Mutating a nanobody against an Ignavibacteriota protein

The target was a T9SS C-terminal target domain-containing protein from Ignavibacteriota.

Target sequence: MEFELLQNYPNPFNPTTTIKFTIPNVGDEYIRPLQTRLIVYDILGREVATLVNTKLQSGNHEVKFDGRNLSSGVYFYKLDVDNIYSASKKMMLIK

Starting nanobody, numbered sequentially along its chain: EVQLVESGGGLVQPGGSLTLSCAASGFTLSNFDMAWYRQAPGKKRELVAGILEDGTTAYADSVKGRFTISRDNAKNSVYLQMNSLRAEDTAVYYCAAIGDSDDINRRPIAYWGQGTLVTVSS

However plausible they seem, all structures and binding effects here were computed rather than measured.

In the first round, the binder with tyrosine in place of Gly99, glutamine in place of Asp103 and arginine in place of Pro108, all in CDR3, was predicted to be a weaker hit than the starting design. Gly99 had made a backbone hydrogen bond to target Lys90, Asp103 had grazed target Ser88, and Pro108 had rested against target Ile43 and Phe76. The variant could not be placed reliably, and no single mutation could be blamed.

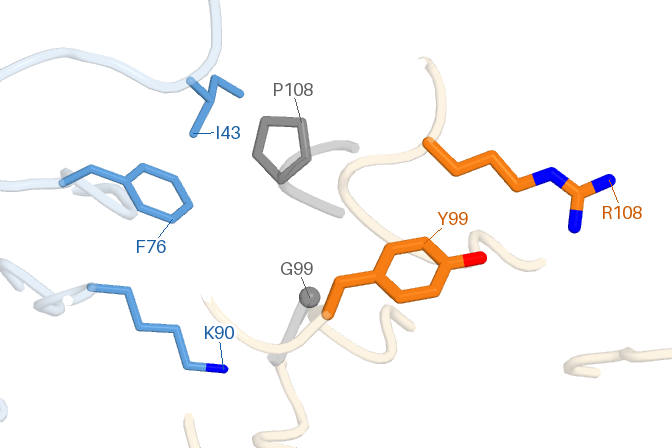
Arginine in place of Pro108 and tyrosine in place of Gly99, overlaid on the earlier pose near target Ile43, Phe76 and Lys90, with old side chains gray, new ones orange and target residues blue. In every panel, a dashed line is a polar contact in that particular model; the text follows the consensus of the predictions, so the two can differ.

Round two put glycine in place of Ala58 in CDR2, and the predicted effect on binding was strongly favorable. Alanine had pressed against target Pro12 and Ile94, which glycine only brushed. Binder Leu52 gained target Asn11, while binder Leu47 lost target Ser72. Removing the methyl group may have let CDR2 settle more comfortably. This mutation was carried forward.

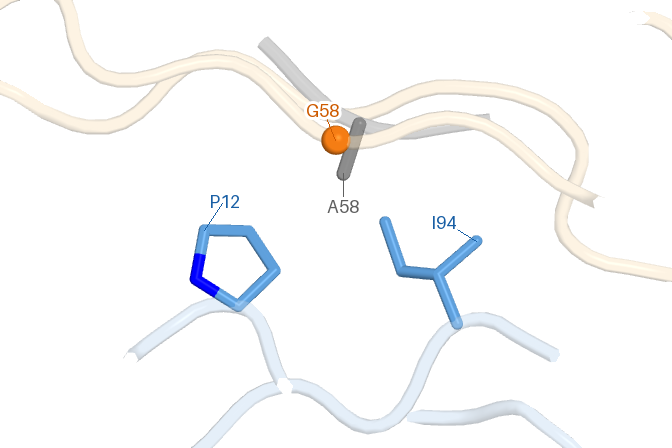
Glycine in place of Ala58, beside target Pro12 and Ile94.

Phenylalanine in place of Asp102 in CDR3 had a neutral influence on predicted binding and was not kept. A backbone hydrogen bond to target Ser88 gave way to packing against target Tyr41 and Gly45. Binder Tyr37 gained contacts, but binder Ile104 left target Phe76, so gains and losses perhaps cancelled.

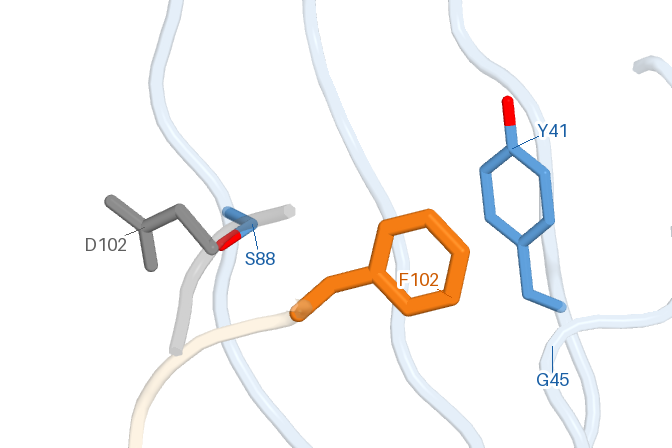
Phenylalanine in place of Asp102 near target Tyr41, Gly45 and Ser88, with the old binder overlaid on the new pose.

The binder with arginine in place of Asp33 in CDR1 was a much weaker predicted hit than the best design so far. Aspartate had formed a salt bridge with target Lys90, and the variant had no dependable pose. Reversing the charge probably turned attraction into repulsion.

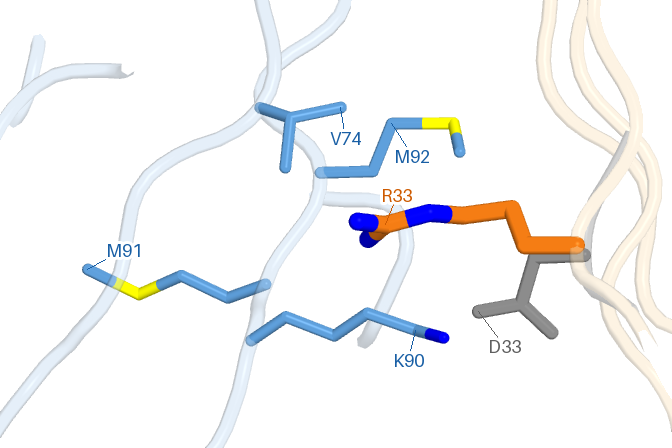
Arginine in place of Asp33, overlaid on the earlier pose near target Val74, Lys90, Met91 and Met92.

Round five combined alanine in place of Gly50 and isoleucine in place of Leu52 in CDR2 with valine in place of Ile104 in CDR3, and the computed effect on binding was unfavorable. Alanine settled against target Met92, but isoleucine lost target Asn11 while keeping Pro12. The shorter valine gave up target Tyr41 and Phe76. Lost packing may have outweighed the gains, though the mutations were not tested separately.

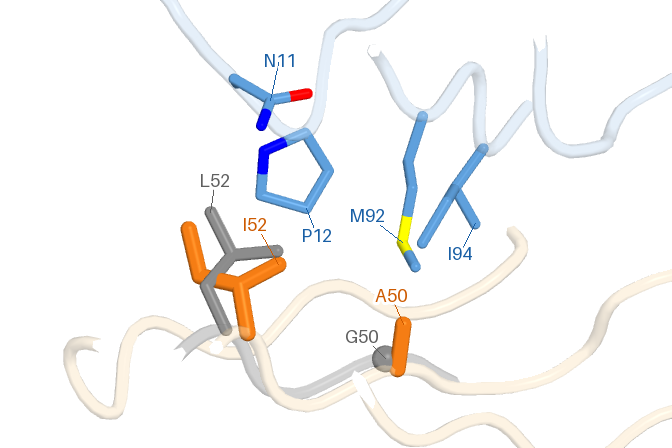
Isoleucine in place of Leu52 and alanine in place of Gly50, with target Asn11, Pro12, Met92 and Ile94.

Proline in place of Tyr59 in CDR2, with alanine in place of Gly99 and glycine in place of Asp102 in CDR3, strongly disfavored predicted binding. The CDR3 positions lost their backbone hydrogen bonds to target Lys90 and Ser88, while position 59 still only skimmed target Ile94. Proline might also have strained the backbone, but its share was unknown.

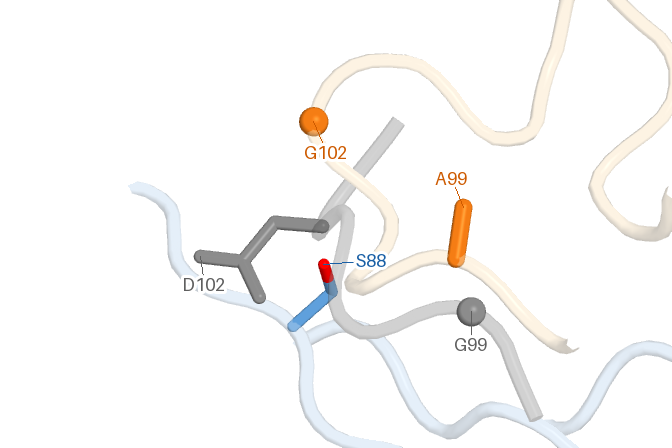
Glycine in place of Asp102 and alanine in place of Gly99, with target Ser88.

The binder with serine in place of Gly99 was predicted to be comparable to the best design so far and was not adopted. The backbone hydrogen bond to target Lys90 survived, suggesting room for a small polar side chain but little benefit from it.

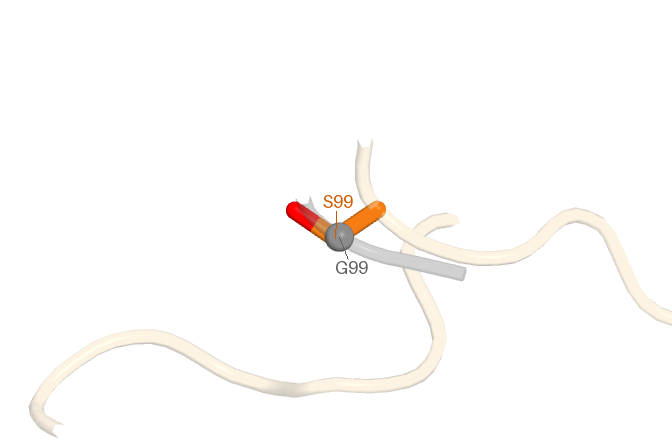
Serine in place of Gly99, with no target residue close enough to draw.

Round eight put histidine in place of Asp102, with a neutral effect on modelled binding, and the design stayed unchanged. Histidine found no lasting partner, and binder Ile104 lost target Tyr41 and Phe76. A new salt bridge from binder Asp100 to target Lys90 may have compensated.

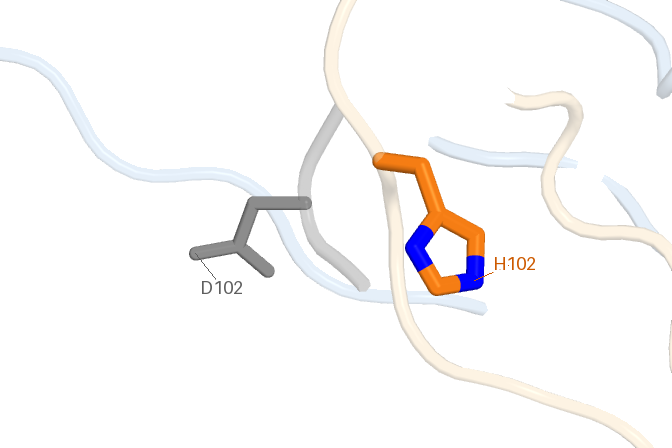
Histidine in place of Asp102, with the old binder overlaid on the new pose and no target residue near enough to draw.

Phenylalanine in place of Leu52 in CDR2 was predicted to disfavor binding sharply. Leucine had fitted against target Asn11 and Pro12, whereas the variant's placement was uncertain. The rigid ring may have been the wrong shape for this target loop.

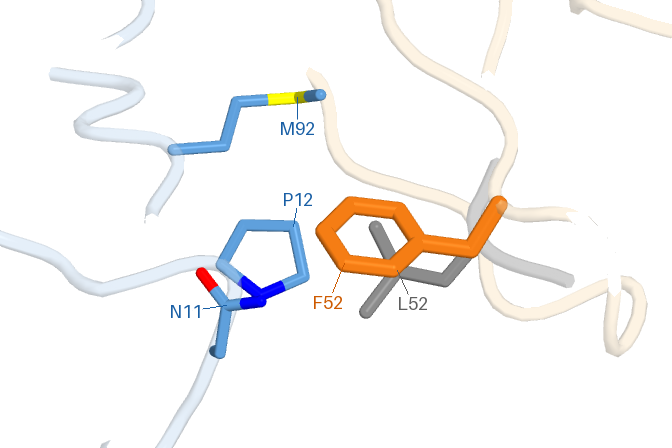
Phenylalanine in place of Leu52, with target Asn11, Pro12 and Met92.

In round ten, the binder with glycine in place of Arg106 in CDR3 was a much stronger predicted hit than the best design so far. Arginine had made no stable contact, whereas glycine formed a backbone hydrogen bond to target Ser88. Binder Asp100 gained a salt bridge to target Lys90 as binder Gly99 lost its bond there, and binder Leu52 reached target Met92. Glycine's flexibility plausibly allowed a better loop arrangement. It was carried forward alongside Gly58.

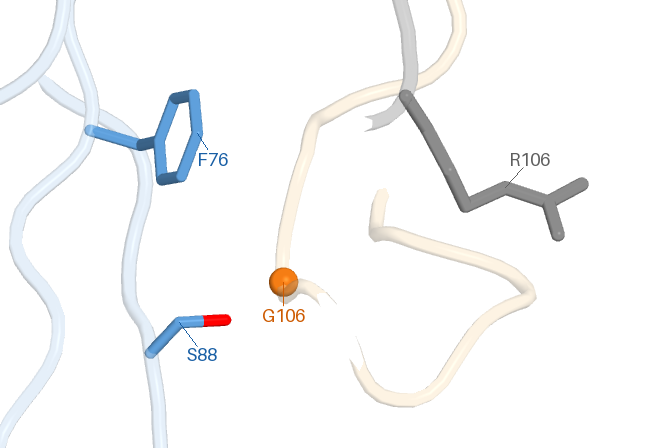
Glycine in place of Arg106 near target Phe76 and Ser88, with the old binder overlaid on the new pose.

Round eleven tried phenylalanine in place of Asp102 on this new background, and the predicted effect was strongly unfavorable. Aspartate now had no regular partner, while the ring lay against target Tyr41, Phe76 and Ser88. However, binder Gly106 lost its bond to Ser88, and binder Arg107 left target Leu44 and Phe76. A previously neutral mutation had apparently come to compete with its own loop.

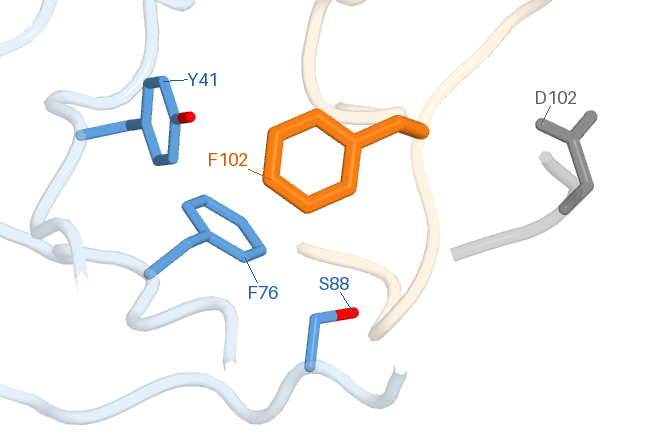
Phenylalanine in place of Asp102 near target Tyr41, Phe76 and Ser88, with the old binder overlaid on the new pose.

Isoleucine in place of Glu53 and serine in place of Thr56 in CDR2, with glycine in place of Arg107 in CDR3, disfavored computed binding. Position 53 lost its salt bridge to target Lys90. Position 107 lost a hydrogen bond to the backbone of target Ile43, along with packing against Leu44 and Phe76. Either loss could have mattered, while position 56 remained peripheral.

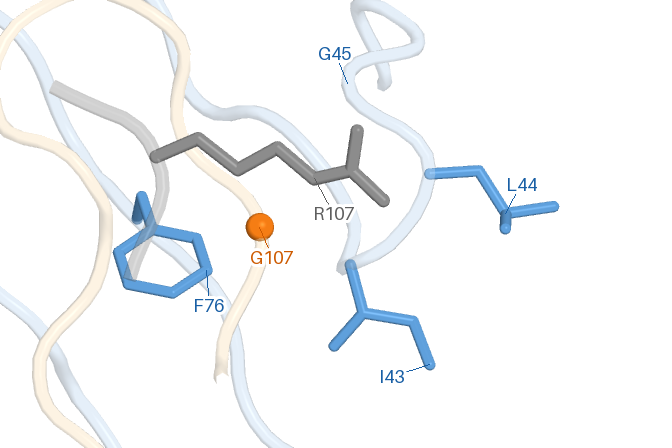
Glycine in place of Arg107, with target Ile43, Leu44, Gly45 and Phe76.

The binder with valine in place of Pro108 in CDR3 was a weaker predicted hit than the best design so far. Valine kept target Ile43 and Phe76 but not Lys90, and the bond from binder Gly106 to target Ser88 disappeared. Proline's ring may have been holding the loop in shape.

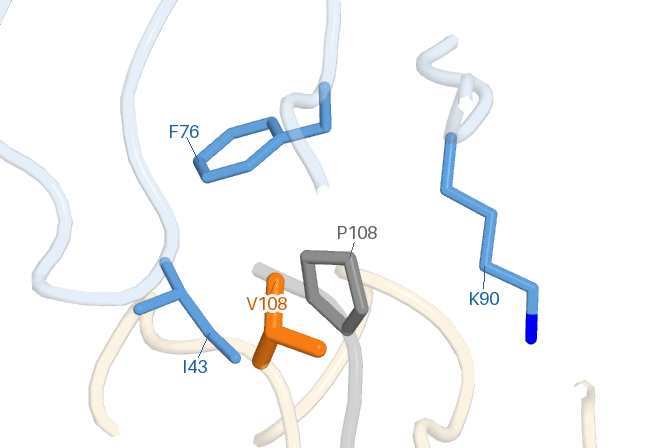
Valine in place of Pro108, with target Ile43, Phe76 and Lys90.

Round fourteen put isoleucine in place of Pro108, and the modelled effect was strongly unfavorable. Isoleucine reached target Val74 and Tyr75 as well as Ile43 and Phe76, but lost Lys90, and binder Gly106 again lost its hydrogen bond. Extra hydrophobic contact seemed a poor substitute for proline's backbone constraint.

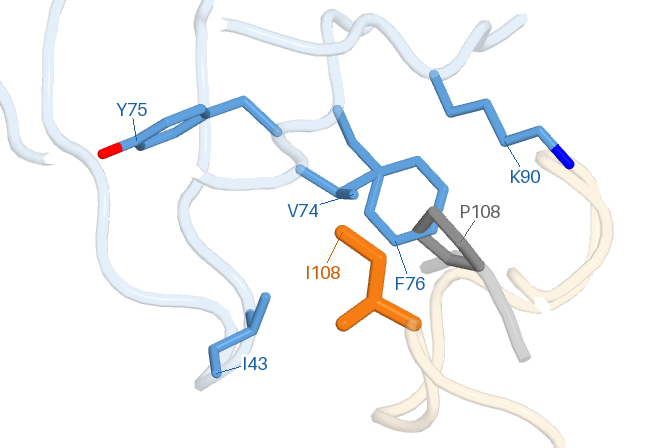
Isoleucine in place of Pro108, with target Ile43, Val74, Tyr75, Phe76 and Lys90.

Glutamate in place of Gly58 in CDR2 heavily disfavored predicted binding. Glycine had sat lightly against target Pro12 and Ile94, and no trustworthy pose emerged for the variant. Since even alanine had fared much worse than glycine, this nonpolar spot probably lacked room for a long, charged side chain.

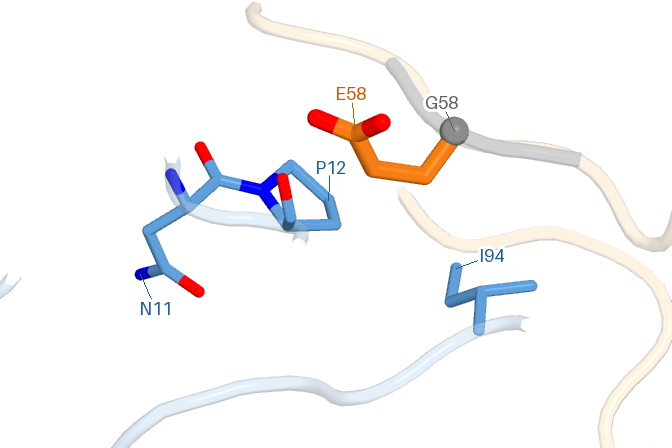
Glutamate in place of Gly58, overlaid on the earlier pose near target Asn11, Pro12 and Ile94.

The binder with phenylalanine in place of Leu52, now alongside Gly106, was a much weaker predicted hit than the best design so far. Both side chains met target Asn11, Pro12 and Met92. Binder Ile98 lost target Lys90, but binder Tyr37 and Leu47 gained hydrogen bonds, so the contacts did not readily explain the large drop.

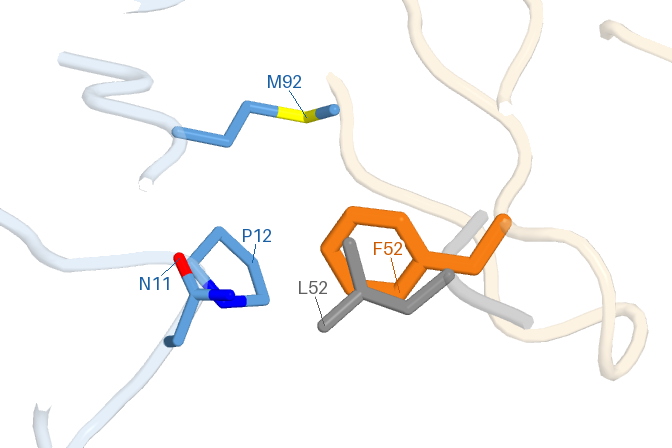
Phenylalanine in place of Leu52, beside target Asn11, Pro12 and Met92.

Round seventeen combined glutamine in place of Met34 in CDR1 with tyrosine in place of Ile98 and valine in place of Arg107 in CDR3, and the predicted effect was favorable. Tyrosine kept target Val74 and Lys90 and extended to Ile43. Valine retained only target Phe76, and position 34 still just grazed target Met92. The ring's wider reach may have helped, but no mutation was isolated. All three were carried forward.

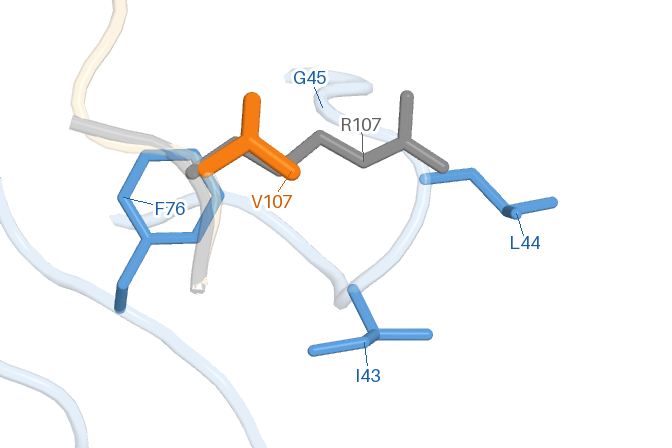
Valine in place of Arg107, with target Ile43, Leu44, Gly45 and Phe76.

Aspartate in place of Tyr98 in CDR3 strongly disfavored predicted binding. It formed a salt bridge with target Lys90 but abandoned Ile43 and Val74, while binder Glu53 and Asp100 lost their own bridges to that lysine. The added acid apparently displaced existing partners while sacrificing hydrophobic packing.

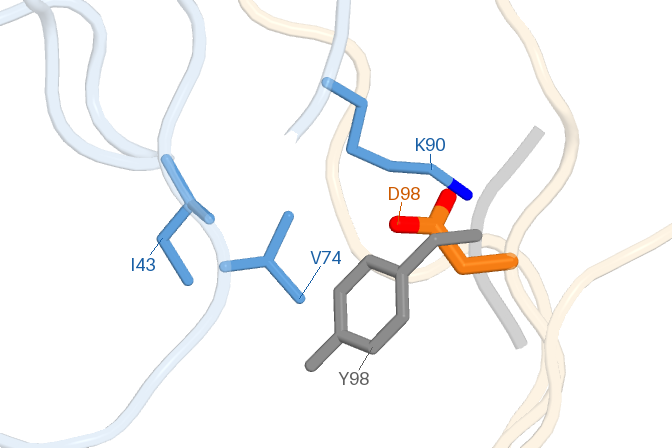
Aspartate in place of Tyr98, with target Ile43, Val74 and Lys90.

The best design overall came from round seventeen and carried Gln34, Gly58, Tyr98, Gly106 and Val107. It was predicted to bind far better than the start, with a confidently modelled interface.

Final sequence: EVQLVESGGGLVQPGGSLTLSCAASGFTLSNFDQAWYRQAPGKKRELVAGILEDGTTGYADSVKGRFTISRDNAKNSVYLQMNSLRAEDTAVYYCAAYGDSDDINGVPIAYWGQGTLVTVSS

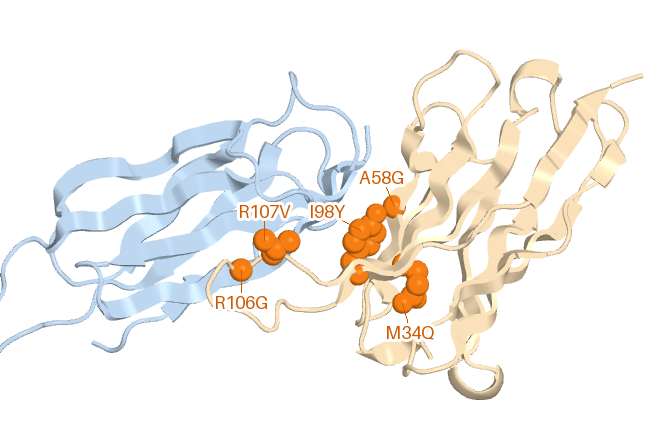
The final complex, with the target pale blue, the binder pale orange and side chains that differ from the start as orange spheres.

The predictions favored a binder that surrounded target Lys90 with the acidic Asp33, Glu53 and Asp100, and covered the hydrophobic patch of target Ile43, Val74 and Phe76 with aromatic Tyr98, nonpolar Val107 and rigid Pro108. Binder Leu47 supplied aliphatic packing against target Ser72, Gly73, Met92 and Ile94, as binder Leu52 did against target Asn11, Pro12 and Met92. Backbone hydrogen bonds joined binder Asp61 to target Lys95 and binder Ile104 to target Lys78.

The largest predicted gains came from glycine at binder positions 58 and 106, although the latter's bond to target Ser88 was not among the final design's main contacts. The predictions argued against arginine at binder position 33, phenylalanine at 52, glutamate at 58, aspartate at 98, branched replacements for Pro108 and, once Gly106 was present, phenylalanine at 102.